Review of a minibinder against a Barnesiella DUF4286 domain-containing protein

The surface covered by the binder ran across the target's β-strands, the helices beside them and nearby loops, mixing exposed hydrophobic side chains with acidic ones. The target was a DUF4286 domain-containing protein from Barnesiella, and the binder was an 83-residue helical design that met it mainly through its first and third helices.

Target sequence: MIIFNTTYHADNARKDEFIDWLKESYIPTVVEHGLLREPQLTRIFADNEDEGTSLSLQFKSPDTESLERWHEECGEALLAEMQKRFGDQVLGFSTLLEVIDL

Starting binder sequence: DSESPRKKLKSLFYEIFRQQLKLLREAKENGNKEELIQDLKDLMQKAMEILAELVKDGDSEYVDAFKSQMENNEEFVDRVLNQ

Folding the sequences together gives this model.
Amino acid sequence: MIIFNTTYHADNARKDEFIDWLKESYIPTVVEHGLLREPQLTRIFADNEDEGTSLSLQFKSPDTESLERWHEECGEALLAEMQKRFGDQVLGFSTLLEVIDL
Amino acid sequence: DSESPRKKLKSLFYEIFRQQLKLLREAKENGNKEELIQDLKDLMQKAMEILAELVKDGDSEYVDAFKSQMENNEEFVDRVLNQ
């Protein structure tokens, strides 16, 4: 079980639109595709002034093969649409986490 | 004209993601991990250099956002590196 986490940073001018697009288009598209599940969208706390907004978007993937297939079948198109809509006002850094059974 | 630092960083973040997927696949398939680890370290170093340039240009908000995430991912890289 892998957590696919992406940390996004959005300029203040676009943050509300970006959050709405994630909720209304990105996440539903990923869930409908069916390989990734259990979406979680969170805002990351910051100490400084609002120079922008940082978010964490997480999904669970059963394995690396599912995540690779999701990337090819779904993820690339979503990234292209994100670039078209937001350009360089949104950046994302992805991390892969292994779920350790408790 | 050259690409903006943000655009270069975006490309590096994407390539880091792809290399992480390759590393997980090779580790699972008992493949050779050492070249993939070195490639990932090189990409991370390039990304950190661009983050430093952004600070010098006054665009520090992106540094704060991603520096901790790259540092938090350090355990993953170190774990794979030390095997």

All structures and the effects of all edits were inferred from computed models, not measured. Each mutant was built on and compared with the current lead, initially the starting binder.

Mutant 1. Introducing Ser60 to Met into the binder kept its predicted affinity about the same. Serine at this third-helix position had no stable contact with the target, and methionine only grazed target Asn48, probably burying too little surface to matter. The edit was not kept.

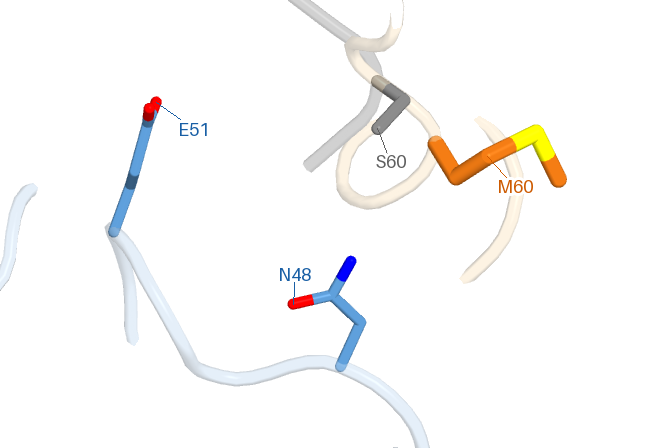
Binder Ser60 to Met near target Asn48 and Glu51, with the old side chain gray, the new one orange and target residues blue. Here and below, any dashes link polar atoms that lie close in one sampled model; some don't hold up in repeat predictions, and the text doesn't count them.

Mutant 2. The binder's Phe66 was changed to Leu, and predicted binding declined. From the third helix, the ring had rested against target Thr7, His9, Leu91, Gly92 and Phe93. Leucine lost Gly92 and Phe93, suggesting that a smaller hydrophobic side chain could not span this patch of the strands. Phe66 stayed.

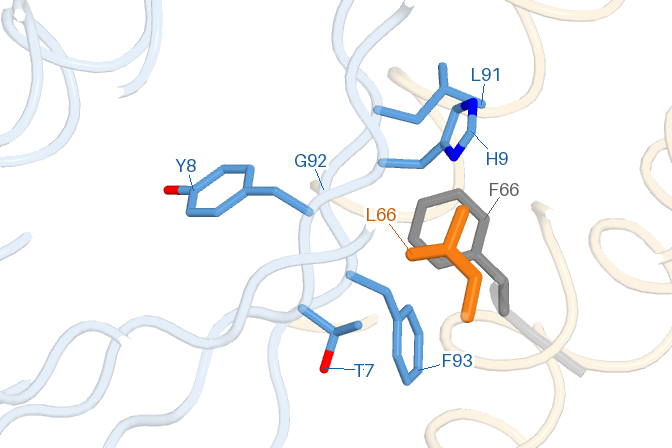
Binder Phe66 to Leu, with target Thr7, His9, Leu91, Gly92 and Phe93.

Mutant 3. Swapped into the current lead, Asp64 to Phe did not appreciably alter modelled binding. The third-helix aspartate had lain near the like charge of target Glu51. Phenylalanine removed that pairing but found no lasting contact of its own, and it was not adopted.

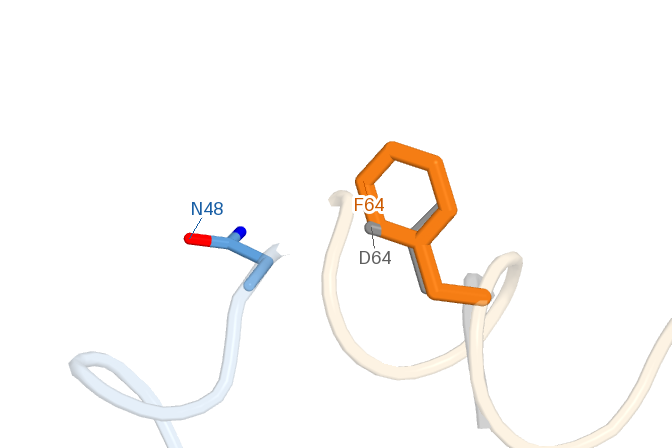
Binder Asp64 to Phe, with target Asn48.

Mutant 4. Introducing Lys7 to His and Phe66 to His lowered the binder's predicted affinity. Position 7, in the first helix, only brushed target Asp88 with either residue. His66 retained target Thr7 and Phe93 but lost His9, Leu91 and Gly92. A smaller, more polar ring plausibly covered the patch less well, although the two edits were not separated. Both were dropped.

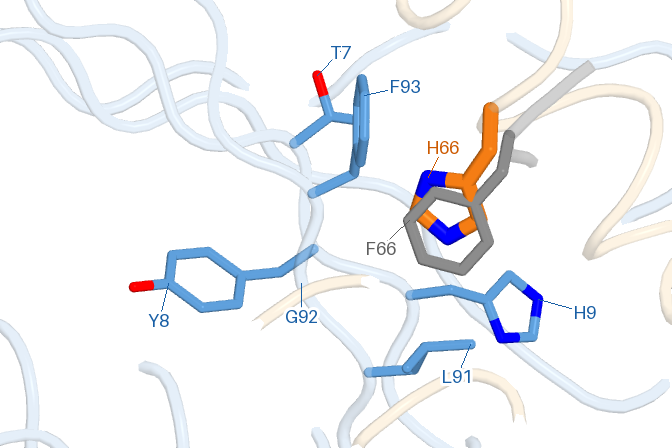
Binder Phe66 to His, with target Thr7, His9, Leu91, Gly92 and Phe93.

Mutant 5. The binder's Glu61 was changed to Lys, and predicted binding improved. The glutamate, early in the third helix, had hydrogen-bonded to target His9 but sat close to the acidic Asp11 and Glu51. Lysine gave up the hydrogen bond while still lying against His9 and Glu51. No salt bridge appeared, so relief of charge repulsion was the likely benefit. This mutant became the current lead.

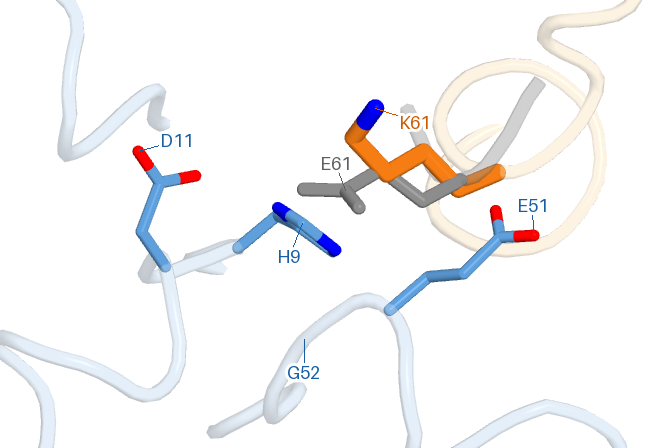
Binder Glu61 to Lys, with target His9, Asp11, Glu51 and Gly52.

Mutant 6. Swapped into the current lead, Lys10 to Thr and Met44 to Trp severely impaired modelled binding. From the first helix, Lys10 had hydrogen-bonded to target Gln83 and the backbone of Gly87 and Val90, and the shorter threonine made none of those bonds. In the second helix, Met44 had leaned on target Phe93, which tryptophan hardly reached. Either loss could have contributed, and neither edit was kept.

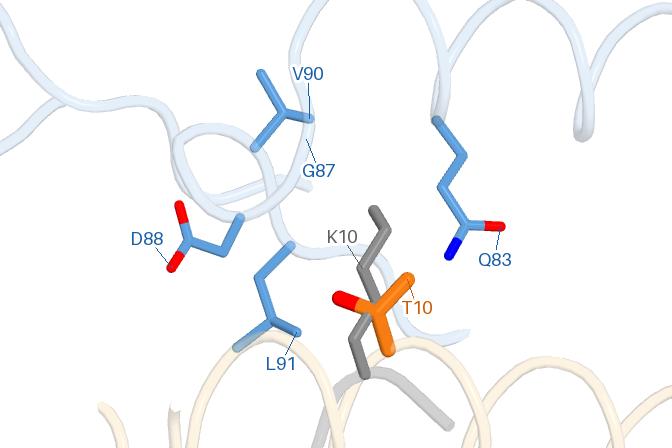
Binder Lys10 to Thr, with target Gln83, Gly87, Asp88, Val90 and Leu91.

Mutant 7. Introducing Lys7 to Asp and Leu21 to Val lowered the binder's predicted affinity. Asp7 placed a negative charge beside target Asp88. Further along the first helix, Leu21 had touched target Leu67 and His71, whereas valine touched Leu67 and Glu68. Repulsion and a poorer fit were both plausible causes, and the pair was discarded.

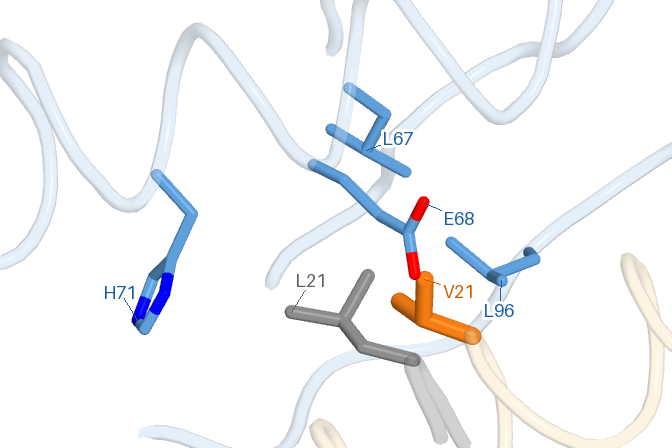
Binder Leu21 to Val, with target Leu67, Glu68, His71 and Leu96.

Mutant 8. The binder's own Gln83 was changed to Arg, with essentially no change in predicted binding. Neither residue engaged the target consistently from this C-terminal position, so the added charge apparently had no partner. The current lead stood.

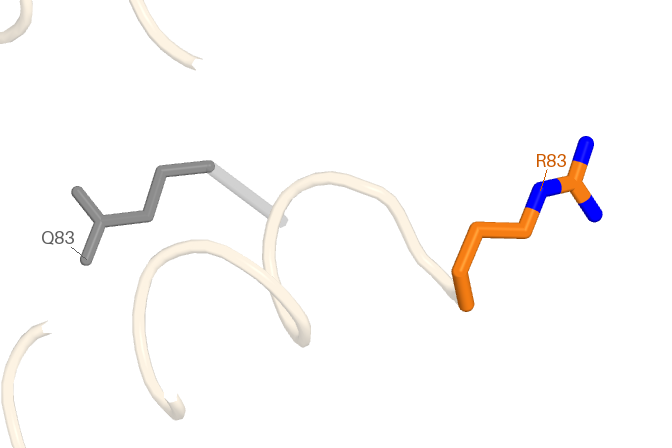
Binder Gln83 to Arg, with the old binder laid onto the new pose and no target residue close enough to draw.

Mutant 9. Swapped into the current lead, Met44 to His and Lys61 to His left modelled binding about level. His44 had only a marginal contact with target Phe93, while His61 kept the lysine's contacts with target His9 and Glu51 and added hydrogen bonds to both. The effects may have offset each other, but the result also fitted the idea that position 61 mainly needed to avoid a negative charge. Neither edit was carried forward.

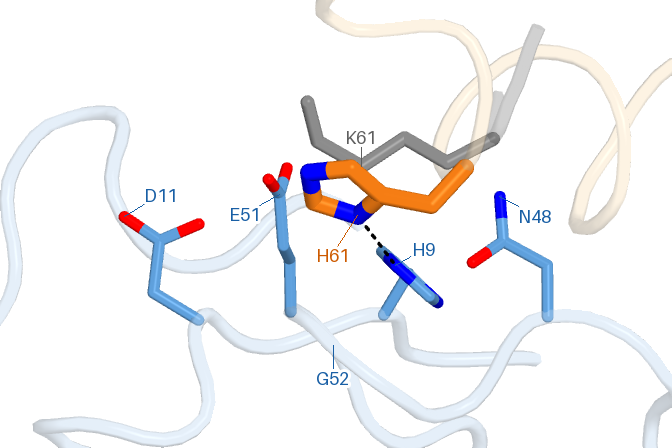
Binder Lys61 to His, with target His9, Asp11, Asn48 and Glu51.

Mutant 10. Introducing Lys7 to Arg and Phe66 to Leu sharply lowered the binder's predicted affinity. Arginine, like lysine, only skimmed target Asp88. Leu66 held target Thr7 and Leu91 but lost Tyr8, His9, Gly92 and Phe93, and binder Lys61 and Ala65 also came away from His9. Mutant 2 pointed to the leucine as the likely cause, though the larger drop here could not be assigned to it alone. Both edits were dropped.

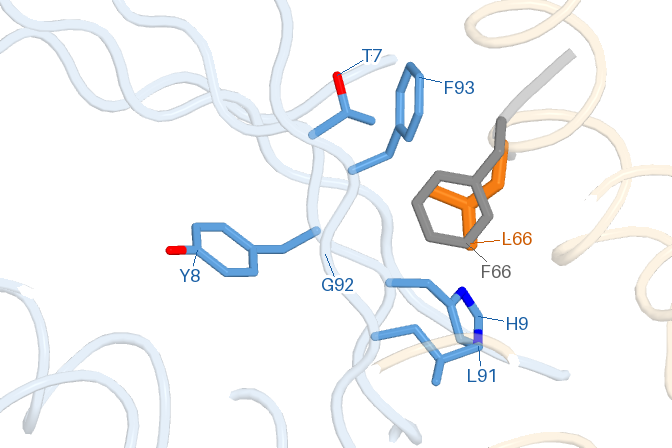
Binder Phe66 to Leu, with target Thr7, Tyr8, His9, Leu91, Gly92 and Phe93.

Mutant 11. The binder's Leu24 was changed to Tyr, and predicted binding declined. Both side chains reached from the first helix to target Thr64 and Leu96, so the contacts did not explain the result. The larger, more polar tyrosine may simply have fitted less comfortably. Leu24 stayed.

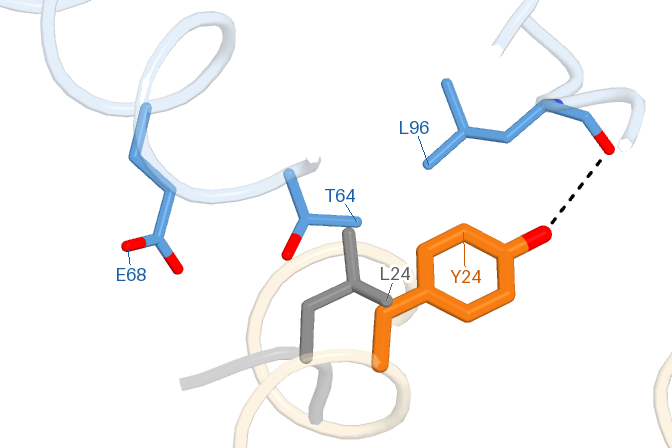
Binder Leu24 to Tyr, with target Thr64, Glu68 and Leu96.

Mutant 12. Swapped into the current lead, Tyr14 to Arg made little difference to modelled binding. The first-helix tyrosine had rested on target Leu79, while arginine only glanced off Leu79 and Gln83. The aromatic ring therefore seemed dispensable, but arginine offered no gain and was not kept.

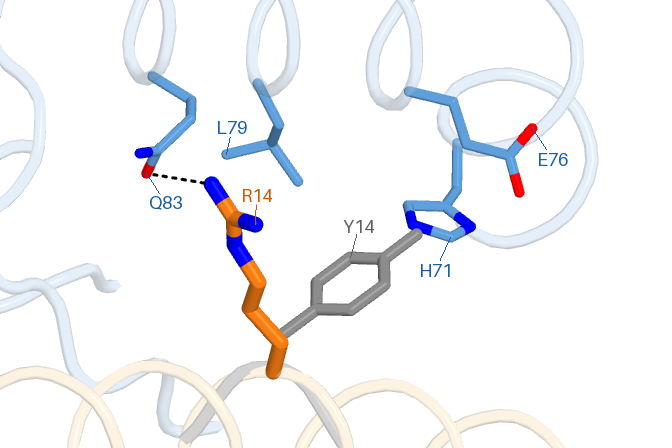
Binder Tyr14 to Arg, with target His71, Glu76, Leu79 and Gln83.

Mutant 13. Introducing Gln20 to His and Leu21 to Met lowered the binder's predicted affinity. In the first helix, Gln20 had hydrogen-bonded to the backbone of target Ser94, and histidine traded that bond for contact with Leu96. Met21 preserved the contacts with target Leu67 and His71 and added Glu68. The missing hydrogen bond was a reasonable suspect, but the methionine could not be excluded. The pair was set aside.

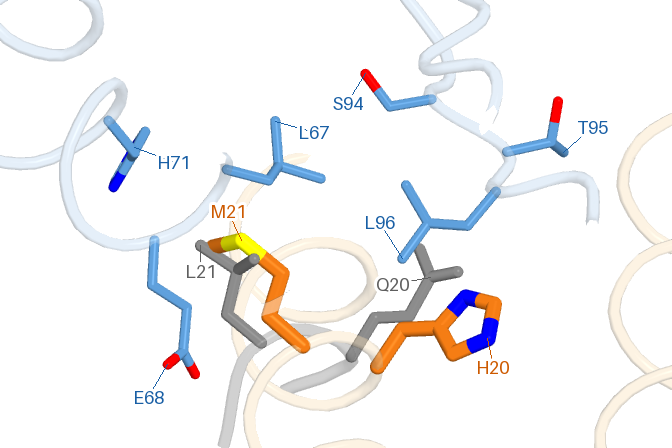
Binder Gln20 to His and Leu21 to Met, with target Leu67, Glu68, His71, Ser94 and Leu96.

Mutant 14. The binder's Phe13 was changed to Gln, and predicted binding declined steeply. The first-helix ring had covered target Gly92 and Phe93. With glutamine, the binder could not be placed reliably, so no new contacts could be read. Glycine leaves a flat stretch of strand exposed, which probably suited a broad hydrophobic ring far better than a polar amide. Phe13 stayed.

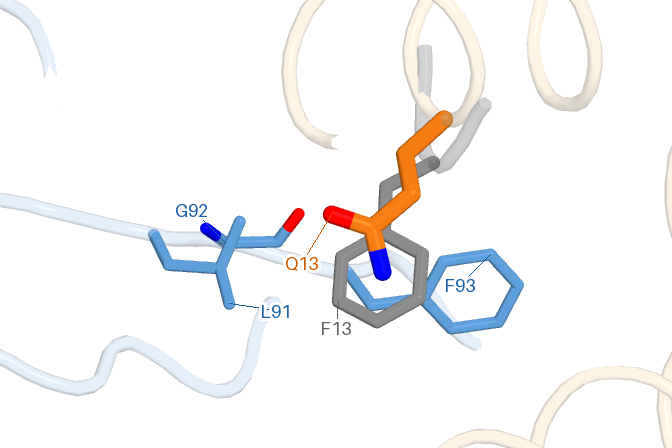
Binder Phe13 to Gln, with target Leu91, Gly92 and Phe93.

Mutant 15. Swapped into the current lead, Tyr14 to Pro boosted modelled binding. Proline kept the contact with target Leu79. Nearby, binder Lys10 exchanged its earlier hydrogen bonds to target Gln83 and Gly87 for a backbone hydrogen bond with Gln83, and settled against Gly87 and Asp88. Proline usually strains a helix, but here it may have adjusted how the helix sat; the contacts gave no firm explanation. This mutant became the current lead.

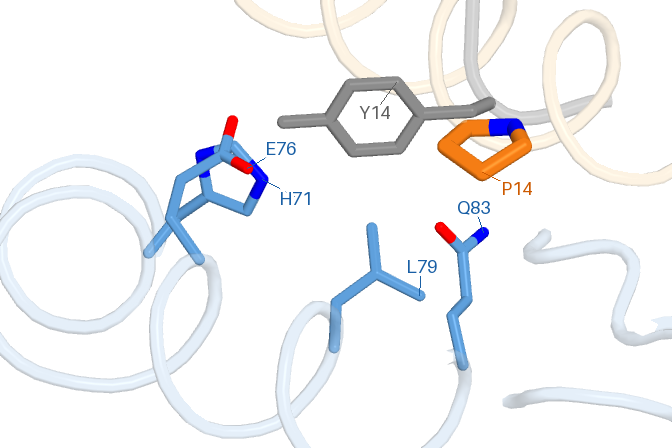
Binder Tyr14 to Pro, with target His71, Glu76, Leu79 and Gln83.

Mutant 16. Introducing Glu3 to Arg and Asn73 to Val raised the binder's predicted affinity. Position 3, in the N-terminal loop, had no persistent target contact before or after. In the third helix, Asn73 had scarcely reached target Phe93, whereas valine sat against it. That hydrophobic contact was the more visible explanation, but a longer-range charge effect from Arg3 remained possible. Both edits passed into the current lead.

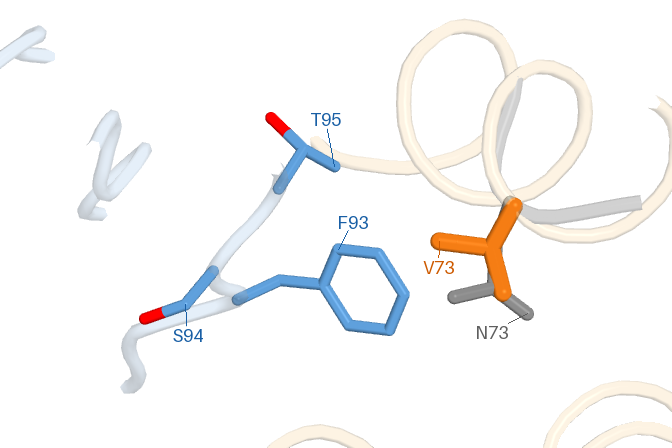
Binder Asn73 to Val, with target Phe93, Ser94 and Thr95.

Mutant 17. The binder's Arg25 was changed to Lys, and predicted binding was essentially unchanged. From the first helix, arginine had formed salt bridges with target Glu68 and Glu72, while lysine made only slight contact with Glu68. Those bridges apparently added little, perhaps because they lay at the edge of the interface. Arg25 was retained.

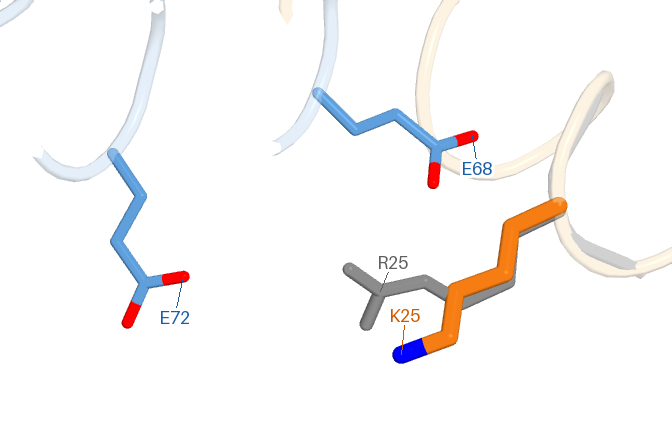
Binder Arg25 to Lys, with target Glu68 and Glu72.

The best design overall was mutant 16, which carried Glu3 to Arg, Tyr14 to Pro, Glu61 to Lys and Asn73 to Val. It was predicted to bind far better than the starting binder, with a confidently modelled interface.

Final binder sequence: DSRSPRKKLKSLFPEIFRQQLKLLREAKENGNKEELIQDLKDLMQKAMEILAELVKDGDSKYVDAFKSQMENVEEFVDRVLNQ

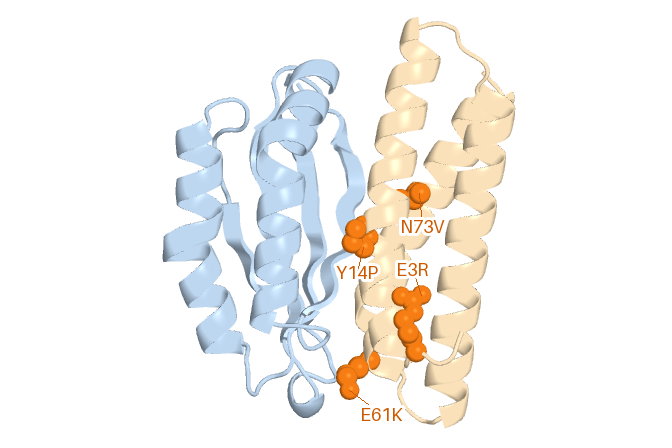
The final complex, with the target pale blue, the binder pale orange and side chains that differ from the start shown as orange spheres.

Above all, the predictions favored hydrophobic cover over the target's strands around Leu91, Gly92 and Phe93. Binder positions 13 and 66 did best as phenylalanine, with Ile16, Met70 and Val73 also gathered around target Phe93. Toward the target's helices, leucines were preferred at binder positions 21 and 24. Binder Phe17, against target Phe4, His71, Ser94 and Leu96, was never varied. Proline was favored at binder position 14 in this setting.

Among polar residues, the models supported keeping binder Lys10 by the target's Gln83 and adjoining loop, and Gln20 at the backbone of target Ser94, though both were changed only in paired edits. Near target Asp11 and Glu51, they favored a non-acidic residue such as lysine at binder position 61. They weighed against smaller or more polar replacements for Phe13 and Phe66, tyrosine at 24, glutamate at 61 and, less certainly, aspartate at 7 beside target Asp88.